# Editing a minibinder against actinodefensin-associated protein B

The binder covered a largely hydrophobic stretch of β-strands and connecting loops on actinodefensin-associated protein B from Streptosporangiaceae. The target sequence used here may represent just one domain of that protein.

Target: MSARVAPHIILTPLPLGGAIMMDKLTLGTAELGEAEMTLLRSILEGAERPQGELVEQMRHIGWLIVEGND

Starting binder, 92 residues: SVLGALAVIVKAIASRFVPGPISDKEIKDVAKELLEVLKNNSEEDLEKAIKKTARKKIKELAGKPIDEKFVDELVESQMPKFLVLHDVVQNN

Predicted starting complex, target first:
Amino acid sequence: MSARVAPHIILTPLPLGGAIMMDKLTLGTAELGEAEMTLLRSILEGAERPQGELVEQMRHIGWLIVEGND
Amino acid sequence: SVLGALAVIVKAIASRFVPGPISDKEIKDVAKELLEVLKNNSEEDLEKAIKKTARKKIKELAGKPIDEKFVDELVESQMPKFLVLHDVVQNN
């Protein structure tokens, strides 16, 4: 399984940790803490499986796309 | 909403300078000032105007001297979002 951020989402790291995500279509916006951003980065790089509460929430709102079996 | 998005960004940035929790009213007041900046500035002036407002408001919230260069860096990191919000404000 692999994951990517949906194309309508702006994810920008914050200096010294964390990030802010924004949906360009709805203007929905959320802050990721340092631990959440570290996990998300590992998932996007393929070092961790795209699973868990953060991933399921982000999939539900359409911010993260989880694809196939690998 | 634009105001809702600004509030999340403000909270994230300001919490790097202000010890302890910042009230919802304080965050909303800063977000409202930034909304006026979005309404009243062209794209060319936007980053400078946001930085100026952020430095002022975060210093007021912190109640002490702050690293203004770090405020500027945080604003710069979020400029893609401010540009989207600016476009929404200018086209509505």

The binder met this surface with its first and fourth helices. Each variant was made from, and compared with, the best design up to that point, called the parent sequence. All structures and effects of edits were inferred from computer predictions, not measured.

## 1. Valine 8 to leucine

Binder Val8, in the first helix, rested against target Thr29 and Ala30. Changing it to leucine was expected to hurt. Leu8 kept Thr29 but lost Ala30, suggesting that compact valine fitted this stretch of strand better than a longer side chain.

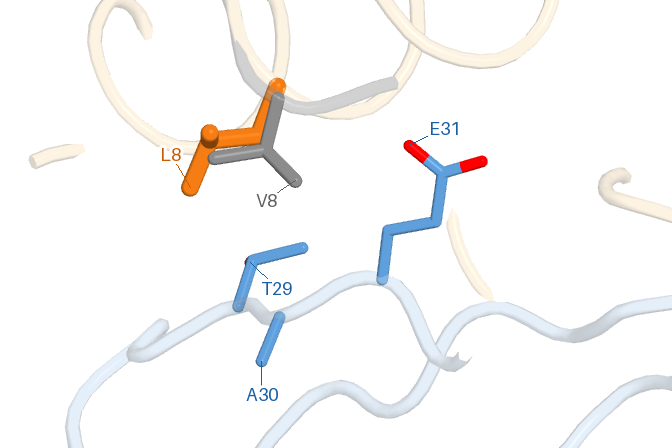
Valine 8 to leucine beside target Thr29, Ala30 and Glu31, with the old side chain gray, the new one orange and target residues blue. Only one of the repeated predictions is pictured each time, with dashes for its possible hydrogen bonds; only those that persist from model to model count as bonds in the text.

## 2. Alanine 5 to valine, leucine 74 to isoleucine

In the binder's first helix, Ala5 grazed target Met22, Leu27 and Thr29, while Leu74 in the fourth lay against target Pro15. Together, the edits were expected to hurt badly.

Val5 pressed against Met22 and Leu27, and Ile74 kept Pro15. However, binder Val8, Ala12 and Leu85 lost target Ala30, Glu31 and Met22, respectively. Extra bulk at position 5 may have shifted the helices, though neither edit was tested alone.

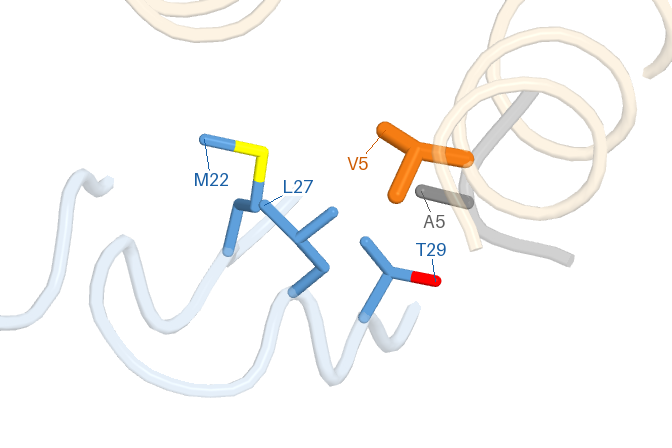
Alanine 5 to valine near target Met22, Leu27 and Thr29.

## 3. Alanine 5 to histidine, alanine 12 to isoleucine

Both binder alanines faced the target, Ala5 lightly touching Met22, Leu27 and Thr29, and Ala12 sitting against Ile20 and Glu31. This pair was expected to hurt severely. The variant could not be placed reliably on the target. Either larger side chain might have kept the first helix from lying close to the strands.

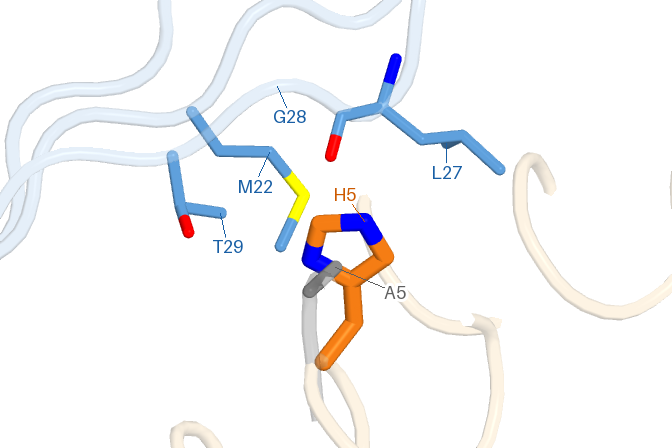
Alanine 5 to histidine near target Met22, Leu27, Gly28 and Thr29.

## 4. Glutamate 73 to lysine, valine 84 to tyrosine

In the binder's fourth helix, Glu73 had no consistent target contact, and Val84 touched target Met22 and Lys24. The combination was expected to help, and it became the parent sequence.

Tyr84 kept both partners, reached target Ile10 and Leu27, and hydrogen-bonded to the Lys24 backbone. Lys73 only brushed target Pro15. Binder Ser77 and Pro80 gained target Pro15 and Thr12, respectively, while binder Leu85 and Val88 lost Leu27. Tyrosine's broad ring and polar tip offered a plausible explanation, but the charge reversal at position 73 could also have contributed.

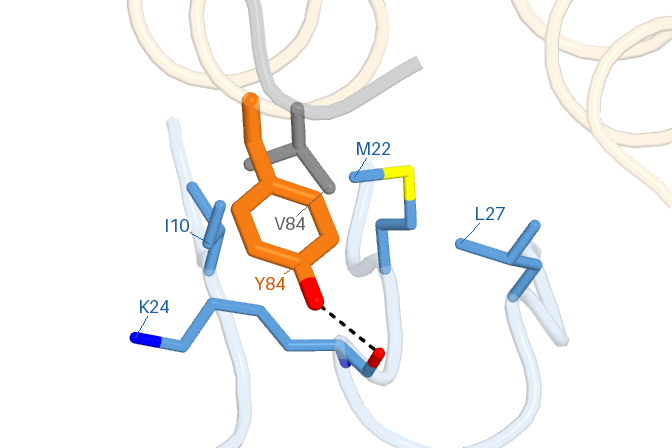
Valine 84 to tyrosine among target Ile10, Met22, Lys24 and Leu27.

## 5. Alanine 5 to leucine, phenylalanine 70 to methionine

Binder Ala5 skimmed target Met22, Leu27 and Thr29, and Phe70, in the fourth helix, leaned on the target loop at Pro15 and Leu16. These edits were expected to hurt a great deal. No dependable binding arrangement emerged. Crowding at position 5 would fit the earlier variants, although losing the aromatic ring could not be ruled out as a cause.

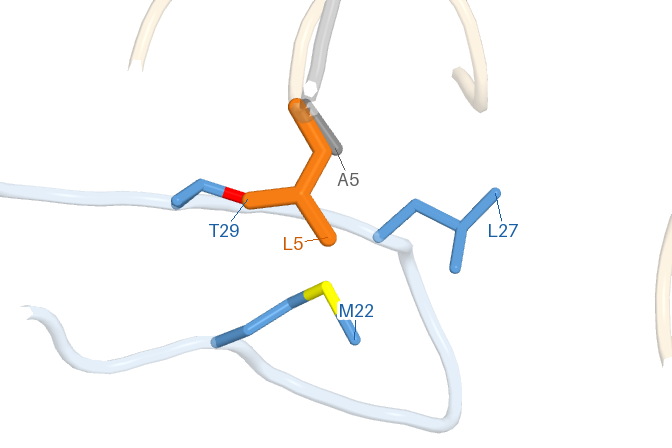
Alanine 5 to leucine near target Met22, Leu27 and Thr29, with the variant overlaid on the earlier design's pose.

## 6. Alanine 5 to leucine, lysine 81 to isoleucine

This variant paired the same leucine edit with one in the fourth helix. Binder Lys81 lay along target Ile10, Ile20, Met21 and Met22, hydrogen-bonding to Thr12 and the Ile20 backbone. The pair was expected to hurt heavily.

Leu5 contacted target Met22 and Thr29. Ile81 touched Ile10, Thr12, Ile20 and Met22, but its side chain could not hydrogen-bond. Binder Gln78 gained a bond to the Thr12 backbone, while binder Val8 lost Ala30, and Ile9 and Ala12 lost Ile20. A displaced first helix, the missing polar group or both may have been responsible.

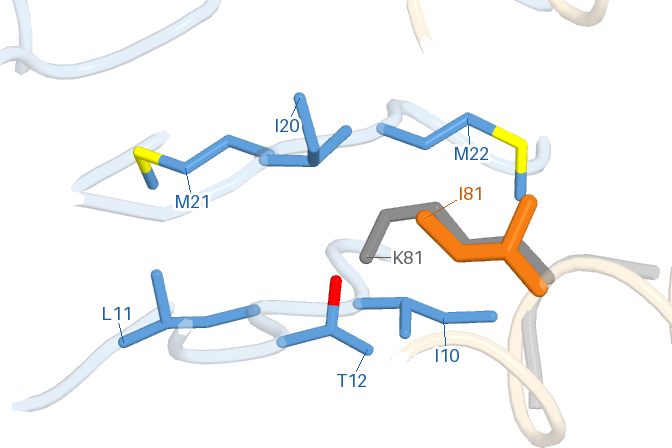
Lysine 81 to isoleucine near target Ile10, Thr12 and Ile20 through Met22.

## 7. Alanine 12 to asparagine, proline 80 to methionine

Binder Ala12 contacted target Ile20 and Glu31, and Pro80, in the fourth helix, touched target Thr12. Replacing both was expected to hurt sharply. The variant's position on the target was too uncertain to assign contacts. Asparagine may have been too large for its site, or removing proline may have reshaped the fourth helix.

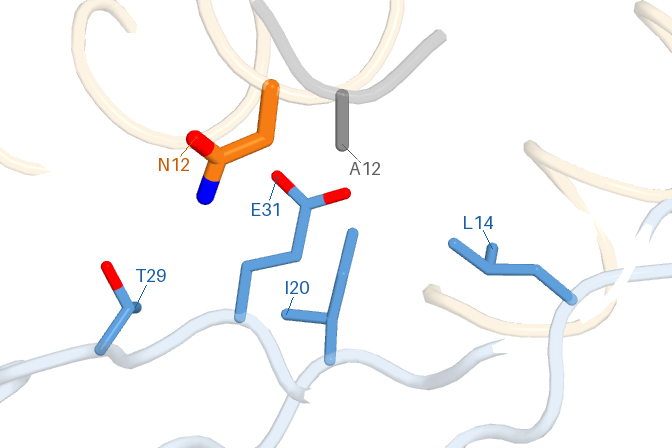
Alanine 12 to asparagine near target Leu14, Ile20, Thr29 and Glu31.

## 8. Glutamate 33 to aspartate

Binder Glu33 sat in the second helix with no lasting target contact. The edit was expected to make no real difference and was not kept. Asp33 also stayed clear of the target, so shortening the side chain while keeping its charge probably left the interface undisturbed.

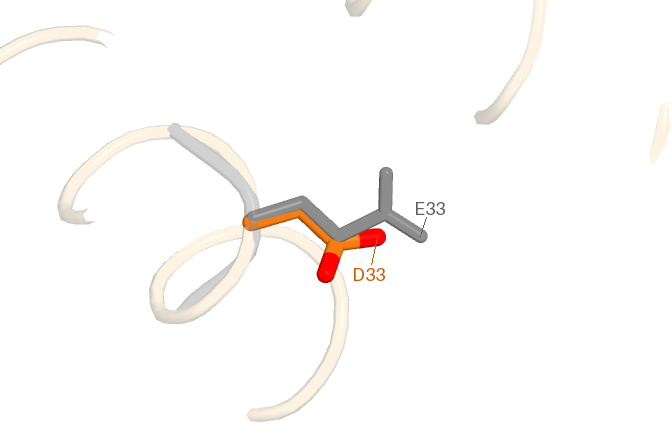
Glutamate 33 to aspartate, with no target residue near enough to show.

## 9. Valine 2 to leucine

Binder Val2, at the start of the first helix, just reached target Leu27. Leucine was expected neither to help nor to hurt, so the parent sequence stood. Leu2 made the same glancing contact, while binder Tyr84 lost Leu27. This position seemed too peripheral to matter much.

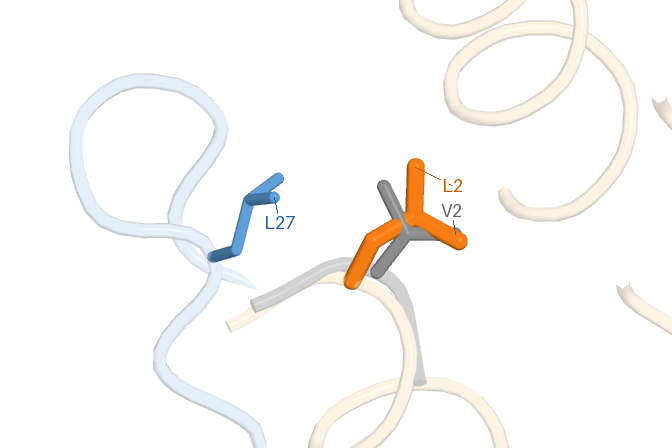
Valine 2 to leucine beside target Leu27.

## 10. Isoleucine 9 to tyrosine

Binder Ile9, in the first helix, nestled against target Ile20. On its own, tyrosine was expected to hurt greatly. Tyr9 retained Ile20 and added Thr29, so lost contacts did not explain the result. The rigid ring may have been too bulky between helix and strands.

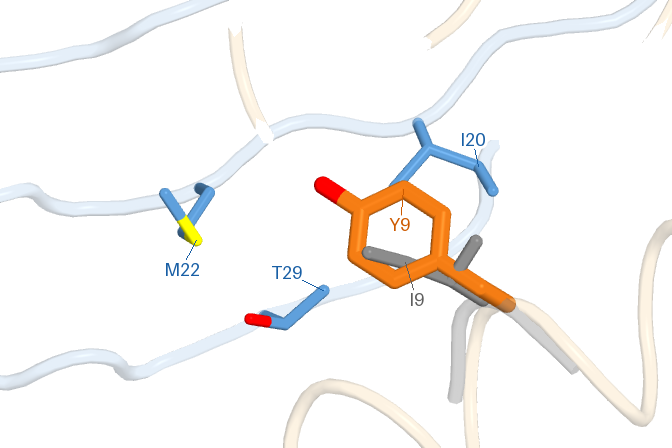
Isoleucine 9 to tyrosine near target Ile20, Met22 and Thr29.

## 11. Lysine 81 to tyrosine

Binder Lys81 still spanned target Ile10 and Ile20 through Met22, with hydrogen bonds to Thr12 and the Ile20 backbone. Tyrosine here was expected to hurt.

Tyr81 touched target Ile10, Thr12, Ile20 and Met22, hydrogen-bonding to the Thr12 side chain and the backbones of Ile10, Thr12 and Ile20. Its neighbors fared less well: binder Gln78 traded its Thr12 hydrogen bond for simple contact and lost Ile20, and binder Pro80 lost Thr12. The ring may have made room for itself at their expense.

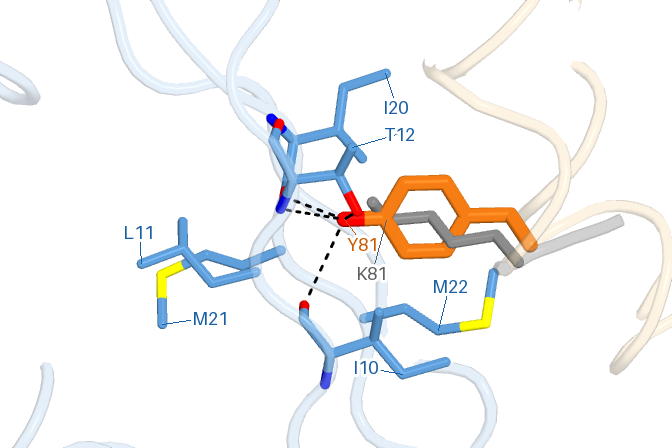
Lysine 81 to tyrosine near target Ile10, Thr12 and Ile20 through Met22.

## 12. Leucine 85 to phenylalanine

Binder Leu85, in the fourth helix, rested on target Met22. The swap was expected to hurt. Phe85 kept Met22 and gained nothing, while binder Phe70 lost target Pro15 and binder Tyr84 lost target Ile10. Accommodating the ring may have tilted the helix.

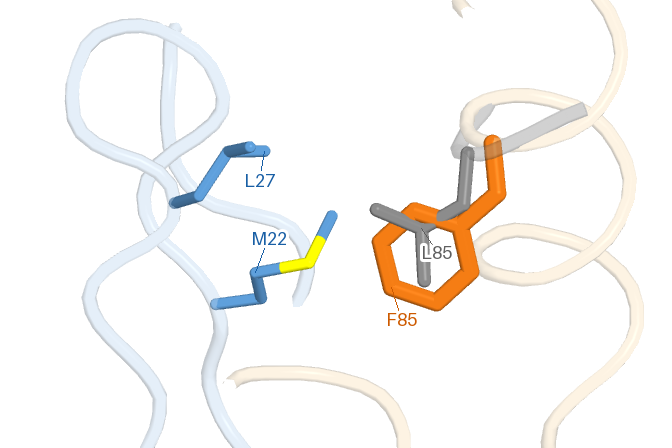
Leucine 85 to phenylalanine beside target Met22 and Leu27.

## 13. Alanine 5 to glycine

Binder Ala5 lay just within reach of target Met22, Leu27 and Thr29. Removing its methyl group was expected to hurt. Gly5 stayed near the same residues, but binder Phe70 lost target Pro15 and binder Tyr84 lost Met22. Glycine tends to loosen helices, so this site may have needed helix support as well as small size.

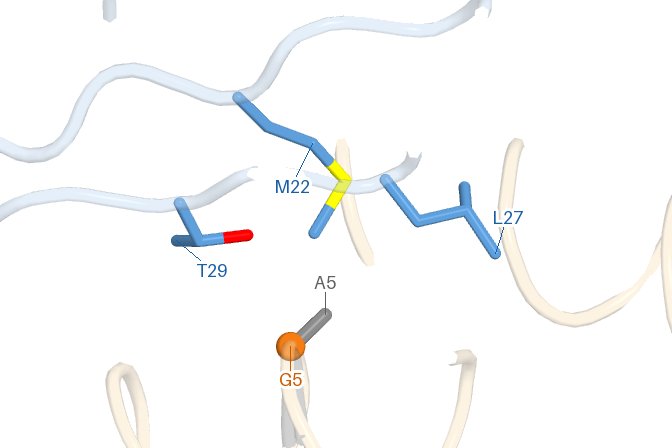
Alanine 5 to glycine near target Met22, Leu27 and Thr29.

## 14. Lysine 81 to asparagine

Binder Lys81 reached across target Ile10, Ile20, Met21 and Met22 and bonded to Thr12 and the Ile20 backbone. Asparagine was expected to help, and this variant became the parent sequence.

Asn81 kept only the Thr12 hydrogen bond and the Met22 contact. Binder Ile9 and Ala12 also lost target Ile20, and binder Phe70 lost target Pro15, so the contacts alone did not explain the gain. A short, neutral amide may have satisfied Thr12 without burying a charge among hydrophobic residues. That would also fit the earlier variants, since isoleucine lacked a polar group and tyrosine was bulky.

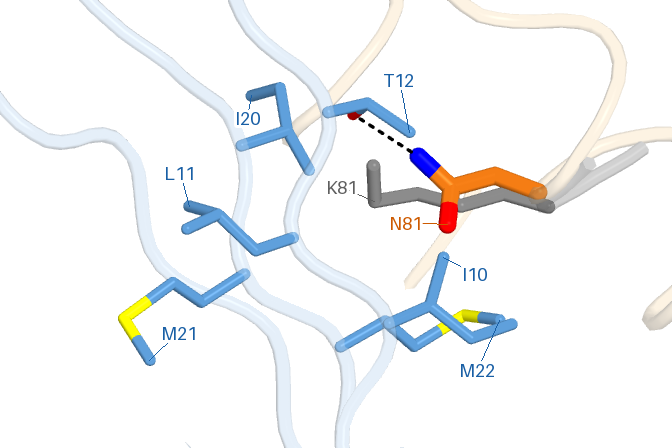
Lysine 81 to asparagine near target Ile10, Thr12 and Ile20 through Met22.

## 15. Valine 2 to alanine, alanine 5 to serine

Binder Val2 grazed target Leu27, and Ala5 brushed target Met22, Leu27 and Thr29. The edits were expected to leave binding about the same, and neither was carried forward.

Ala2 still skimmed Leu27, Ser5 hydrogen-bonded to Thr29 and the Leu27 backbone, and binder Val88 regained Leu27. Serine appeared small enough to fit, though its bonds may merely have replaced those it would make with water.

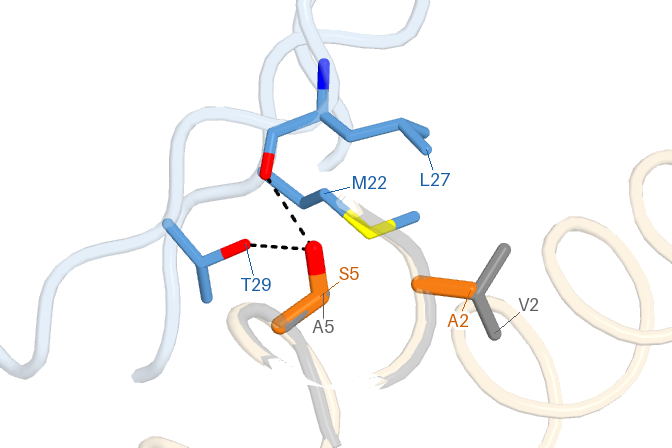
Alanine 5 to serine and valine 2 to alanine near target Met22, Leu27 and Thr29.

## 16. Phenylalanine 70 to leucine

In the parent sequence, binder Phe70 touched only target Leu16. With leucine, little change was expected, and phenylalanine was retained. Leu70 made the same contact, suggesting that this loop accepted a hydrophobic partner without requiring a ring.

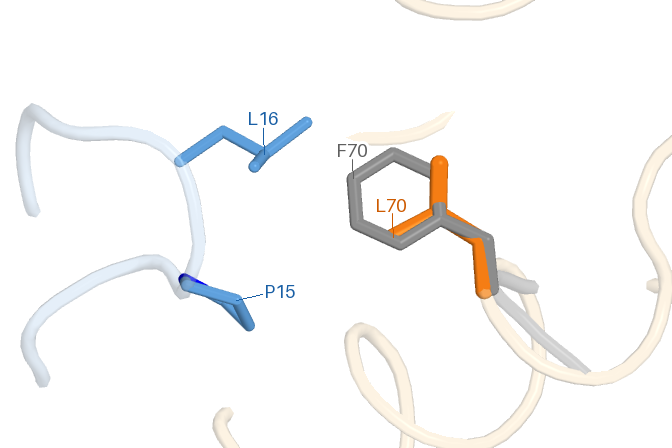
Phenylalanine 70 to leucine beside target Pro15 and Leu16.

## 17. Serine 1 to leucine, alanine 12 to methionine

Ser1, at the binder's tip, lightly touched target Thr26 and Leu27, and binder Ala12 sat against target Glu31. The two edits were expected to hurt considerably.

Leu1 remained a glancing contact, whereas Met12 reached target Leu14, Gly18 and Ile20 as well as Glu31. Despite those additions, crowding seemed plausible, since every variant enlarging position 12 had fared much worse. Each, however, had carried a second edit.

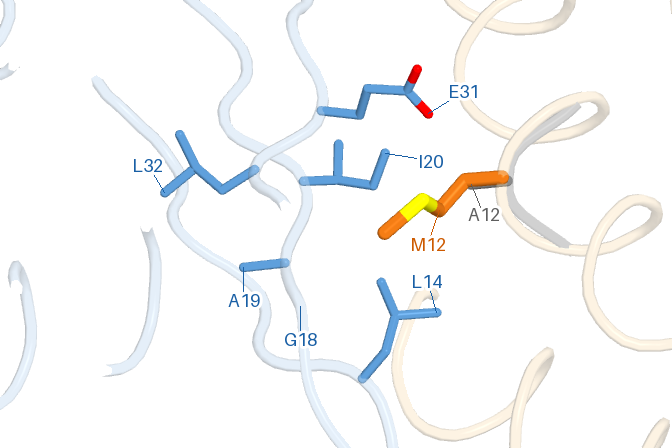
Alanine 12 to methionine near target Leu14, Gly18, Ile20 and Glu31.

## 18. Valine 8 to histidine, serine 77 to arginine

Binder Val8 lay against target Thr29 and Ala30, and Ser77, in the fourth helix, against target Pro15. This combination was expected to hurt badly.

His8 lost Ala30, as leucine had, and Arg77 left Pro15 and only grazed target Thr12 and Pro13. Binder Ala12 regained target Ile20, but binder Gln78 lost target Leu14. Either side chain may have been too large for its place.

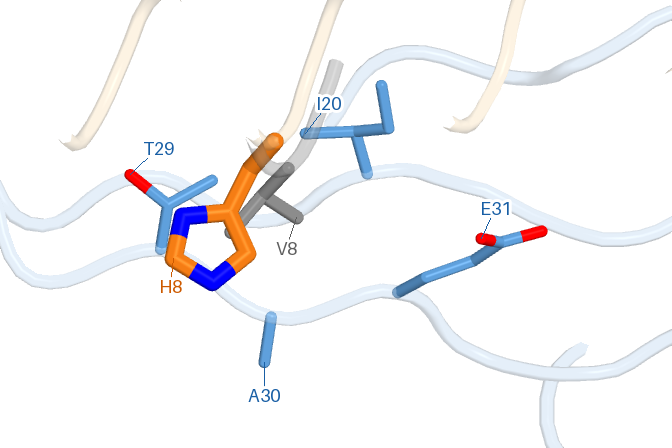
Valine 8 to histidine near target Ile20, Thr29, Ala30 and Glu31.

## The resulting design

Variant 14 was the best overall, combining glutamate 73 to lysine, valine 84 to tyrosine and lysine 81 to asparagine. It had a confidently modelled interface and was predicted to be far better than the start.

Final binder: SVLGALAVIVKAIASRFVPGPISDKEIKDVAKELLEVLKNNSEEDLEKAIKKTARKKIKELAGKPIDEKFVDKLVESQMPNFLYLHDVVQNN

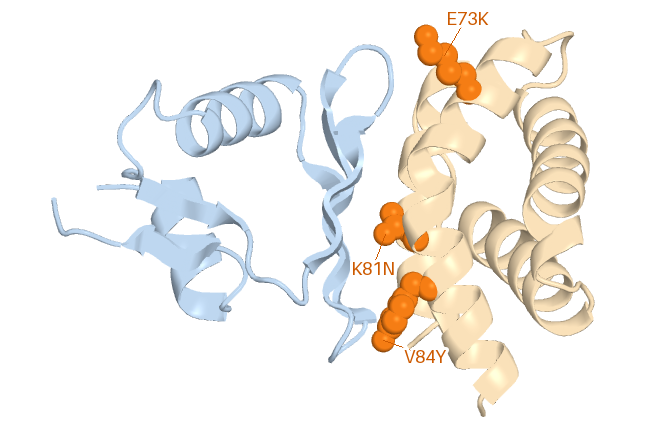
The final complex, with the target pale blue, the binder pale orange and side chains differing from the start shown as orange spheres.

## What this target wants from a binder

Along the binder's fourth helix, the predictions favored a short, neutral hydrogen-bonding residue at position 81, where asparagine met target Thr12 and Met22. They also favored tyrosine at 84, spanning target Ile10, Met22, Lys24 and Leu27, although it was tested only alongside Lys73. Leucine at 85 suited target Met22, and either phenylalanine or leucine at 70 suited target Leu16. Binder Leu74 and Ser77 covered target Pro15, and binder Pro80 met target Thr12. Binder Gln78, bonded to Thr12, and Arg16, bonded to the target backbone at Pro15 and Gly17, also carried the modelled interface but were never edited.

Along the first helix, the predictions favored compact side chains: valine at 8 against target Thr29 and Ala30, isoleucine at 9, alanine or serine at 5, and alanine at 12. They argued against glycine at 5, leucine at 8, the aromatic rings tried at 9, 81 and 85 and, from paired edits only, added bulk at 5 or 12. Extra contacts were a poor guide on this surface, where the predictions tended to favor side chains that fitted without crowding their neighbors.